The target was a nucleotidyltransferase domain-containing protein from Methanobrevibacter, possibly a single domain of it. Its binding site was a helical face together with the neighboring loops.

Target sequence: MSRRIEIAKNFAREMKSEKIGRMILFGSVARGDDHSHSDIDILVVSNHRKEIWPKISHIIADTVMNEGELLSVHVMPENIFNETRDYSFLTNVKRRNTSRILDHVLFV

Starting design, a 66-residue minibinder: SPEETVARDKSILARVYRIVKEAKAAGDPDKVREGYEILIELERAFKSKRSKDLALIFISAAKELL

The helical part of the site ran from target W53 to N66 and included a nonpolar patch of I60, A61, V64 and M65. Target H37, D39, G68 and L70 lay in loops. The binder met this surface with helices 1 and 3. All structures and binding effects described here were computed rather than measured. Each mutant was made from, and compared with, the best design at that point, called the parent.

## Mutant 1: V6F

Judged against the parent, V6F conferred greatly improved predicted binding. Valine at this helix 1 position had no steady contact with the target, whereas phenylalanine rested against target L70. The larger ring probably buried a nonpolar surface that valine could not reach. Binder E3 lost its contact with target H37, but the net gain was large and V6F was carried forward.

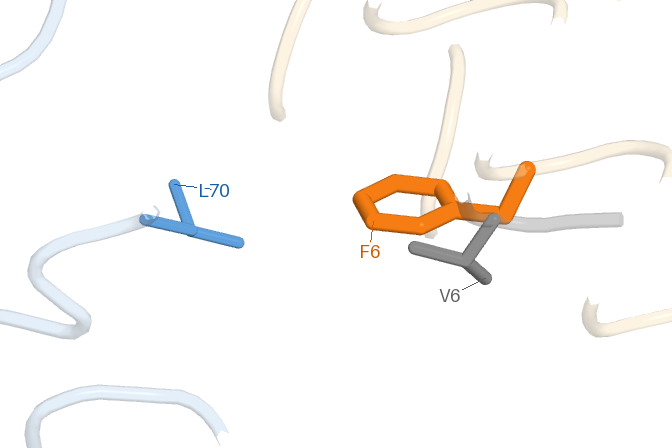
V6F beside target L70, with the old side chain in gray, the new one in orange and the target residue in blue. Only one of the repeated predictions is pictured each time, with dashes for its possible hydrogen bonds; the discussion ignores those that don't recur across predictions.

## Mutant 2: A7Q

The A7Q mutant was expected to bind more strongly than the parent. Alanine, also on helix 1, had made no lasting contact. Glutamine lay against target H37, and binder E3 regained its contact with that histidine. The longer polar side chain seemed well suited to reaching this loop, and it was kept.

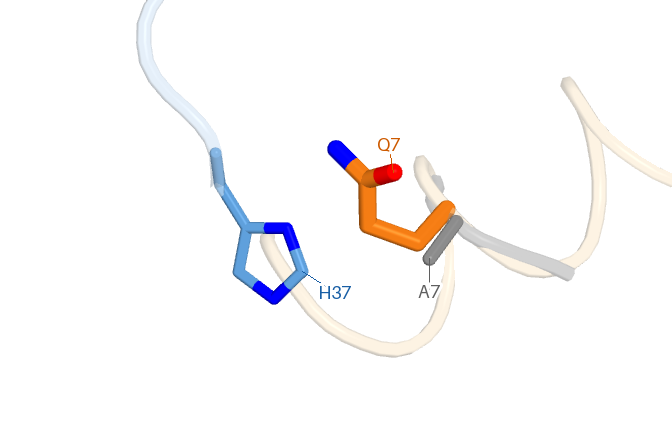
A7Q shown with target H37.

## Mutant 3: L54E

In terms of predicted binding, L54E was a step backward. Leucine on helix 3 had only grazed target L70. Glutamate found no steady partner, and the binder adopted a different pose. A charge may have been poorly tolerated near this nonpolar surface, although the changed pose made a local explanation uncertain. Leucine was retained.

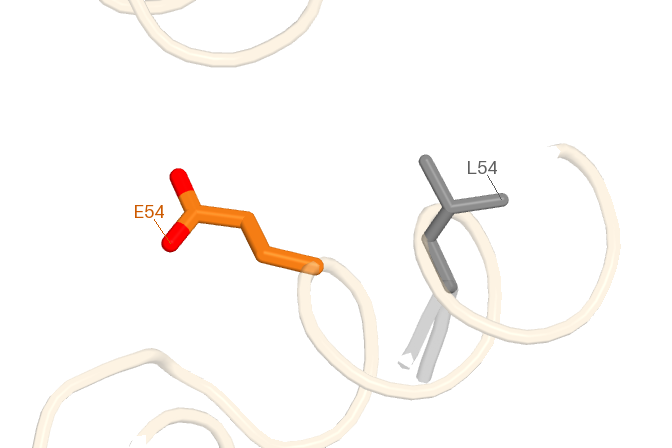
L54E, with the old binder superimposed on the new pose and no target residue near enough to draw.

## Mutant 4: Q7N

Q7N was predicted to weaken the interaction. Glutamine had packed against target H37, while asparagine, shorter by a methylene group, formed a hydrogen bond to it instead. That bond was apparently worth less than the packing it replaced, perhaps because water competes for polar groups at the edge of an interface. The parent kept Q7.

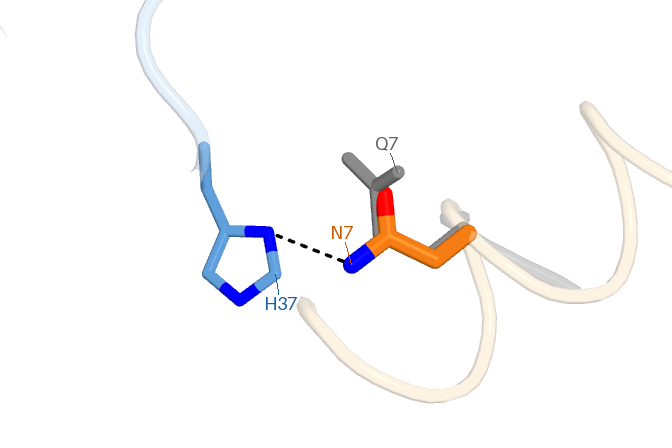
Q7N next to target H37.

## Mutant 5: E64Q

Set against the parent, the E64Q mutant was modelled as a stronger binder. Glutamate near the end of helix 3 had no stable target contact. Glutamine packed against target P54 and formed hydrogen bonds to its backbone and to target S57, and binder S60 also gained a hydrogen bond to that serine. Unlike a carboxylate, an amide can donate to a backbone carbonyl, which plausibly explained the gain. E64Q joined the parent.

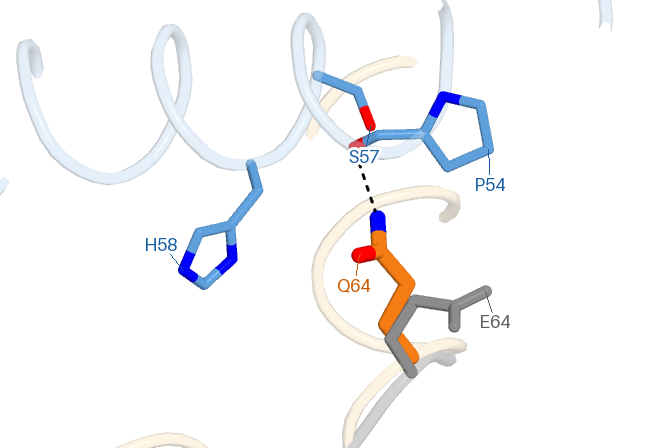
E64Q with target P54, S57 and H58.

## Mutant 6: S60T

Relative to the parent, S60T improved computed binding. On helix 3, serine's hydrogen bond to target S57 gave way to threonine packing against the same residue. Binder A61 also settled against target S57, while binder Q64 lost its hydrogen bond there. The added methyl group may have given a closer fit that outweighed the lost polar contacts. S60T was carried forward.

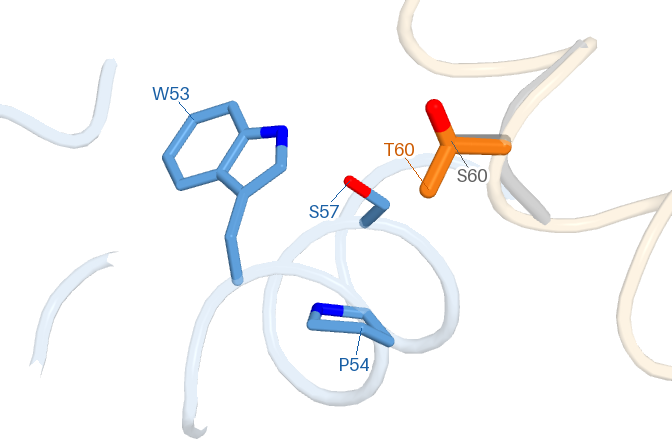
S60T among target W53, P54 and S57.

## Mutant 7: K10S

The K10S mutant was expected to bind far more weakly than the parent. Lysine on helix 1 had lain across target V64 and donated a hydrogen bond to the backbone of target G68. Serine only brushed the valine and lost the bond, although binder A14 gained contact with target M65. The position seemed to need both lysine's long aliphatic stem and its terminal donor, and K10 stayed.

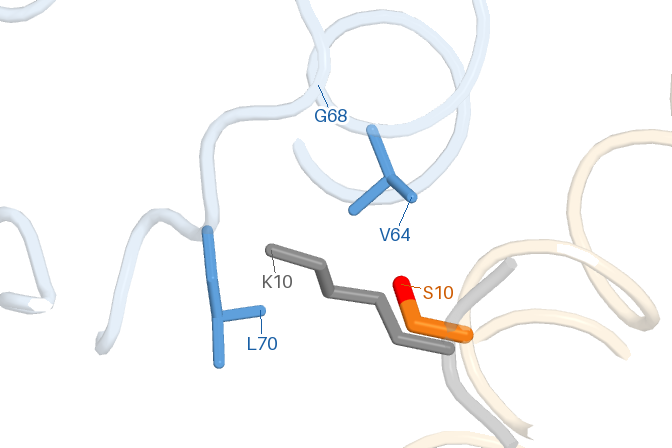
K10S with target V64, G68 and L70.

## Mutant 8: F58L

For predicted binding, F58L was a step down from the parent. Phenylalanine on helix 3 had spanned target A61 and V64, but leucine reached only the alanine. Hydrophobic character alone appeared insufficient, with the breadth of the ring needed to cover this patch. The substitution was dropped.

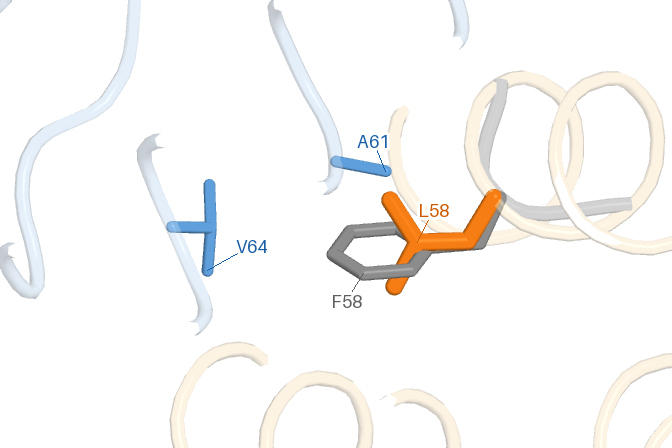
F58L facing target A61 and V64.

## Mutant 9: I57V

I57V left the modelled interaction essentially alone. Isoleucine on helix 3 had contacted target W53, S57 and I60, and the smaller valine kept the serine and isoleucine contacts while losing the tryptophan. This suggested that reaching target W53 added little as long as a branched nonpolar side chain remained. With no gain, the parent kept I57.

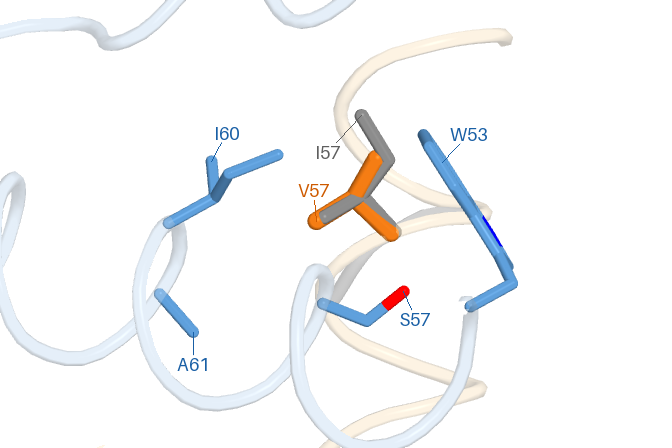
I57V among target W53, S57, I60 and A61.

## Mutant 10: A61V

Compared with the parent, the A61V mutant was a much weaker binder in the predictions. Alanine on helix 3 had sat against target S57, and valine touched target H58 and A61 as well. Around it, binder Y17 lost a hydrogen bond to target H58, binder T60 came away from target S57, and binder Q64 exchanged its bond to the target P54 backbone for one to H58. The branched side chain probably crowded a closely fitted spot and displaced its neighbors. Alanine was retained.

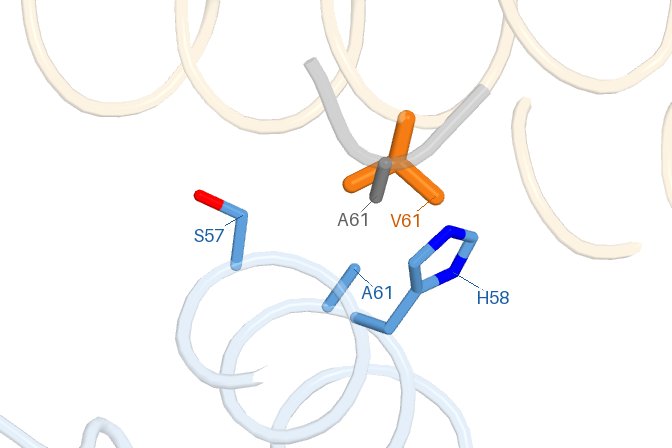
A61V with target S57, H58 and A61.

## Mutant 11: R18V

Judged against the parent, R18V conferred diminished predicted binding. Arginine on helix 1 had packed against target M65 and formed a hydrogen bond to its backbone, whereas valine kept only the packing. A short, nonpolar side chain may have been a poor match for what was probably a partly solvated position. R18V was not kept.

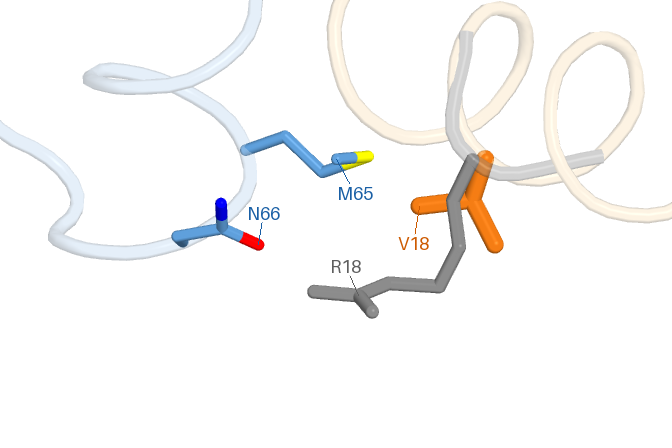
R18V beside target M65 and N66.

## Mutant 12: Y17F

The Y17F mutant was expected to bind on par with the parent. Removing the hydroxyl from this helix 1 residue abolished its hydrogen bonds to target H58 and D62, but the ring stayed against target A61 and M65. Target H58 picked up hydrogen bonds from binder K21 and Q64 and packing from binder A61. Either the ring supplied most of the value or these new contacts compensated. Tyrosine remained in the parent.

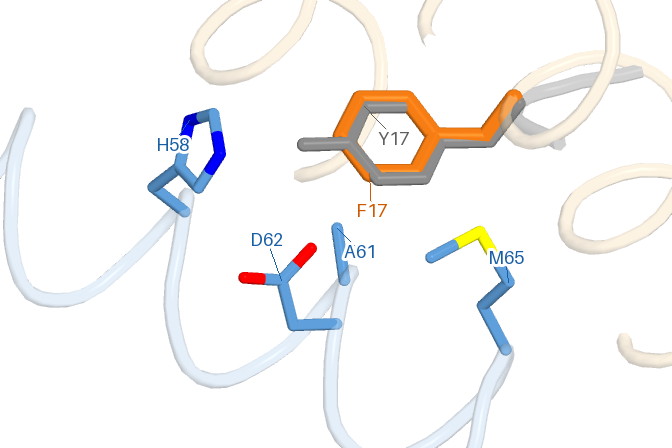
Y17F with target H58, A61, D62 and M65.

## Mutant 13: R18F

In terms of computed binding, R18F was a step backward. Phenylalanine preserved arginine's packing against target M65 but could not bond to its backbone. Since a large ring and the small valine both fared worse, loss of polarity looked a likelier cause than size. The parent was unchanged.

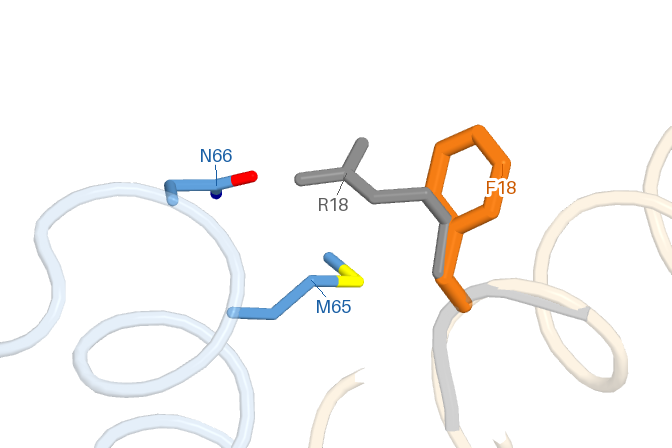
R18F alongside target M65 and N66.

## Mutant 14: L54F

L54F sharply weakened the predicted interaction. Where leucine had made only glancing contact with target L70, phenylalanine pressed against both V64 and L70 of the target. However, the salt bridge between binder R50 and target D39 disappeared, as did the contact between binder I57 and target W53. The ring seemed to gain its local packing by unsettling other parts of helix 3, and leucine again stayed.

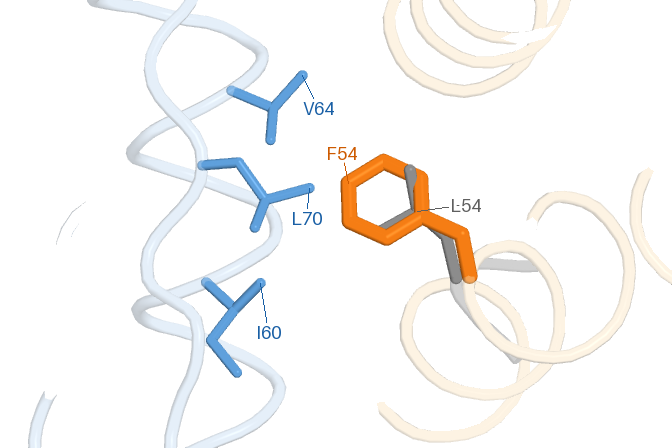
L54F among target I60, V64 and L70.

## Mutant 15: I19D

Set against the parent, the I19D mutant was predicted to be a stronger binder. Neither isoleucine nor aspartate at this helix 1 position had a steady contact with the target, so the contacts did not explain the result. An effect on the binder's own conformation or surface charge was possible. I19D was carried forward.

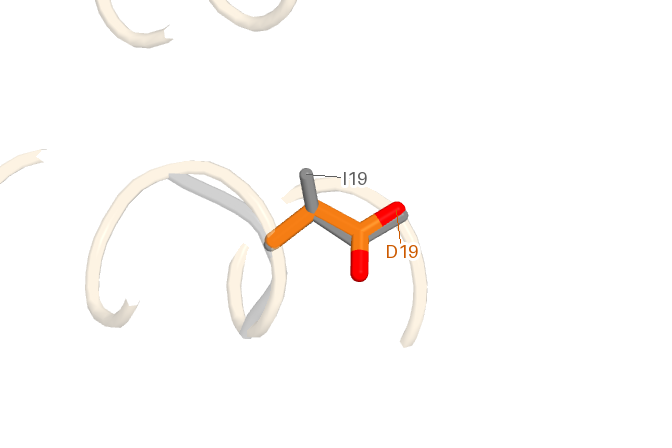
I19D, with no target residue close enough to be drawn.

## Mutant 16: R18E

Relative to the parent, R18E conferred no appreciable change in predicted binding. Glutamate still lay against target M65, though arginine's hydrogen bond to the backbone was gone. This implied that neither the bond nor the positive charge was essential, and that a flexible stem with a polar tip sufficed. Arginine was retained.

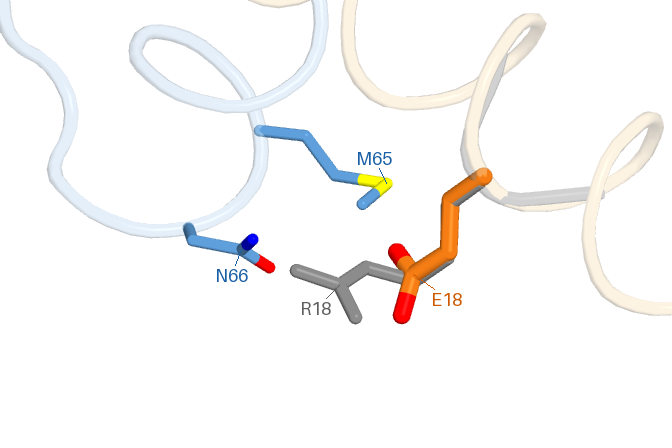
R18E near target M65 and N66.

## Mutant 17: A14L

The A14L mutant was expected to bind more weakly than the parent. Alanine on helix 1 had fitted against target V64, and leucine extended that contact to target M65. Binder T60 gained contact with target P54, but binder K10 lost its hydrogen bond to the target G68 backbone, and binder A61 left target S57. The extra bulk probably shifted how the binder sat on the target helix. A14L was dropped.

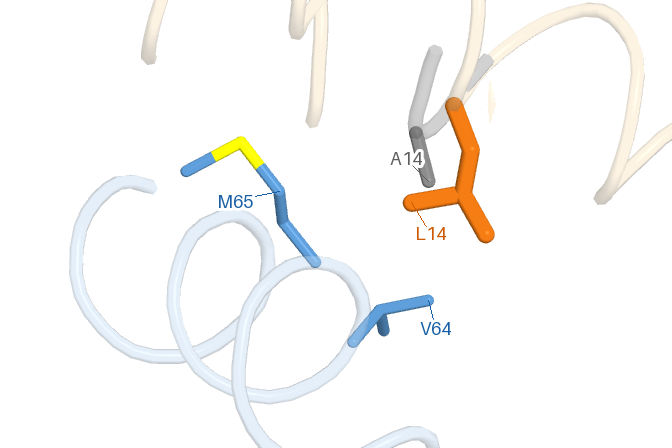
A14L facing target V64 and M65.

## Mutant 18: R18Q

In terms of predicted binding, R18Q was neither a gain nor a loss. Like glutamate, glutamine kept the packing against target M65 without the backbone hydrogen bond. Every replacement for binder R18 lost that bond, yet only the nonpolar ones fared worse, which supported a preference for a long polar side chain regardless of charge. The parent kept R18.

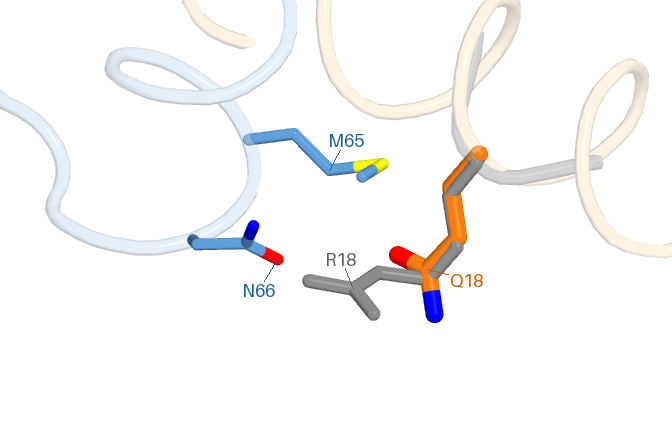
R18Q shown with target M65 and N66.

## The resulting design

The best design carried V6F+A7Q+I19D+S60T+E64Q. It was predicted to bind far better than the starting design, and its interface was modelled with confidence.

Final sequence: SPEETFQRDKSILARVYRDVKEAKAAGDPDKVREGYEILIELERAFKSKRSKDLALIFITAAKQLL

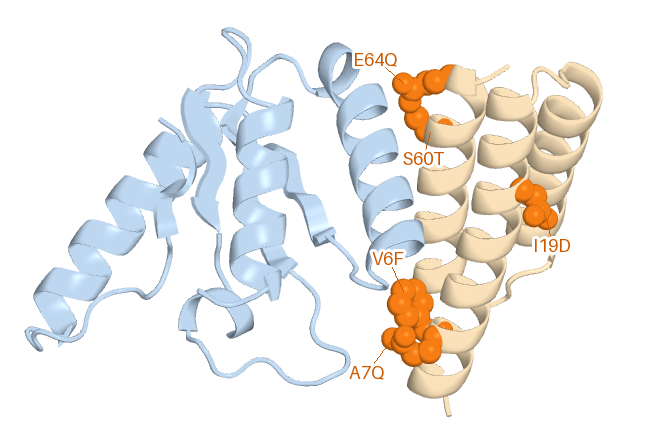
The whole final complex, with the target in pale blue, the binder in pale orange and the side chains that differ from the start as orange spheres.

## What this target wanted from a binder

The predictions favored covering the target's nonpolar surface with aromatic rings: binder F6 on target L70, binder F58 across target A61 and V64, and tyrosine or phenylalanine at binder position 17 against target A61 and M65. Binder K10 appeared especially important, lying over target V64 and bonding to the target G68 backbone. Isoleucine and valine served about equally at binder position 57.

Around this core, the models favored binder Q7 against target H37, binder T60 against target S57, and the neutral amide of binder Q64 at the target P54 backbone. Binder position 18 did best with a long polar side chain, and aspartate was preferred to isoleucine at position 19 for reasons that remained unclear. Salt bridges from binder K21 and R50 to target D62 and D39, respectively, were present in the best design, though neither binder residue was substituted.

The predictions argued against shortening binder residues 7, 10 or 58, placing a nonpolar residue at 18, or replacing the leucine at 54 with an acidic or aromatic one. They also favored keeping alanine at binder positions 14 and 61. Larger side chains at 14, 54 and 61 all touched more of the target locally, but each cost contacts elsewhere and lowered predicted binding.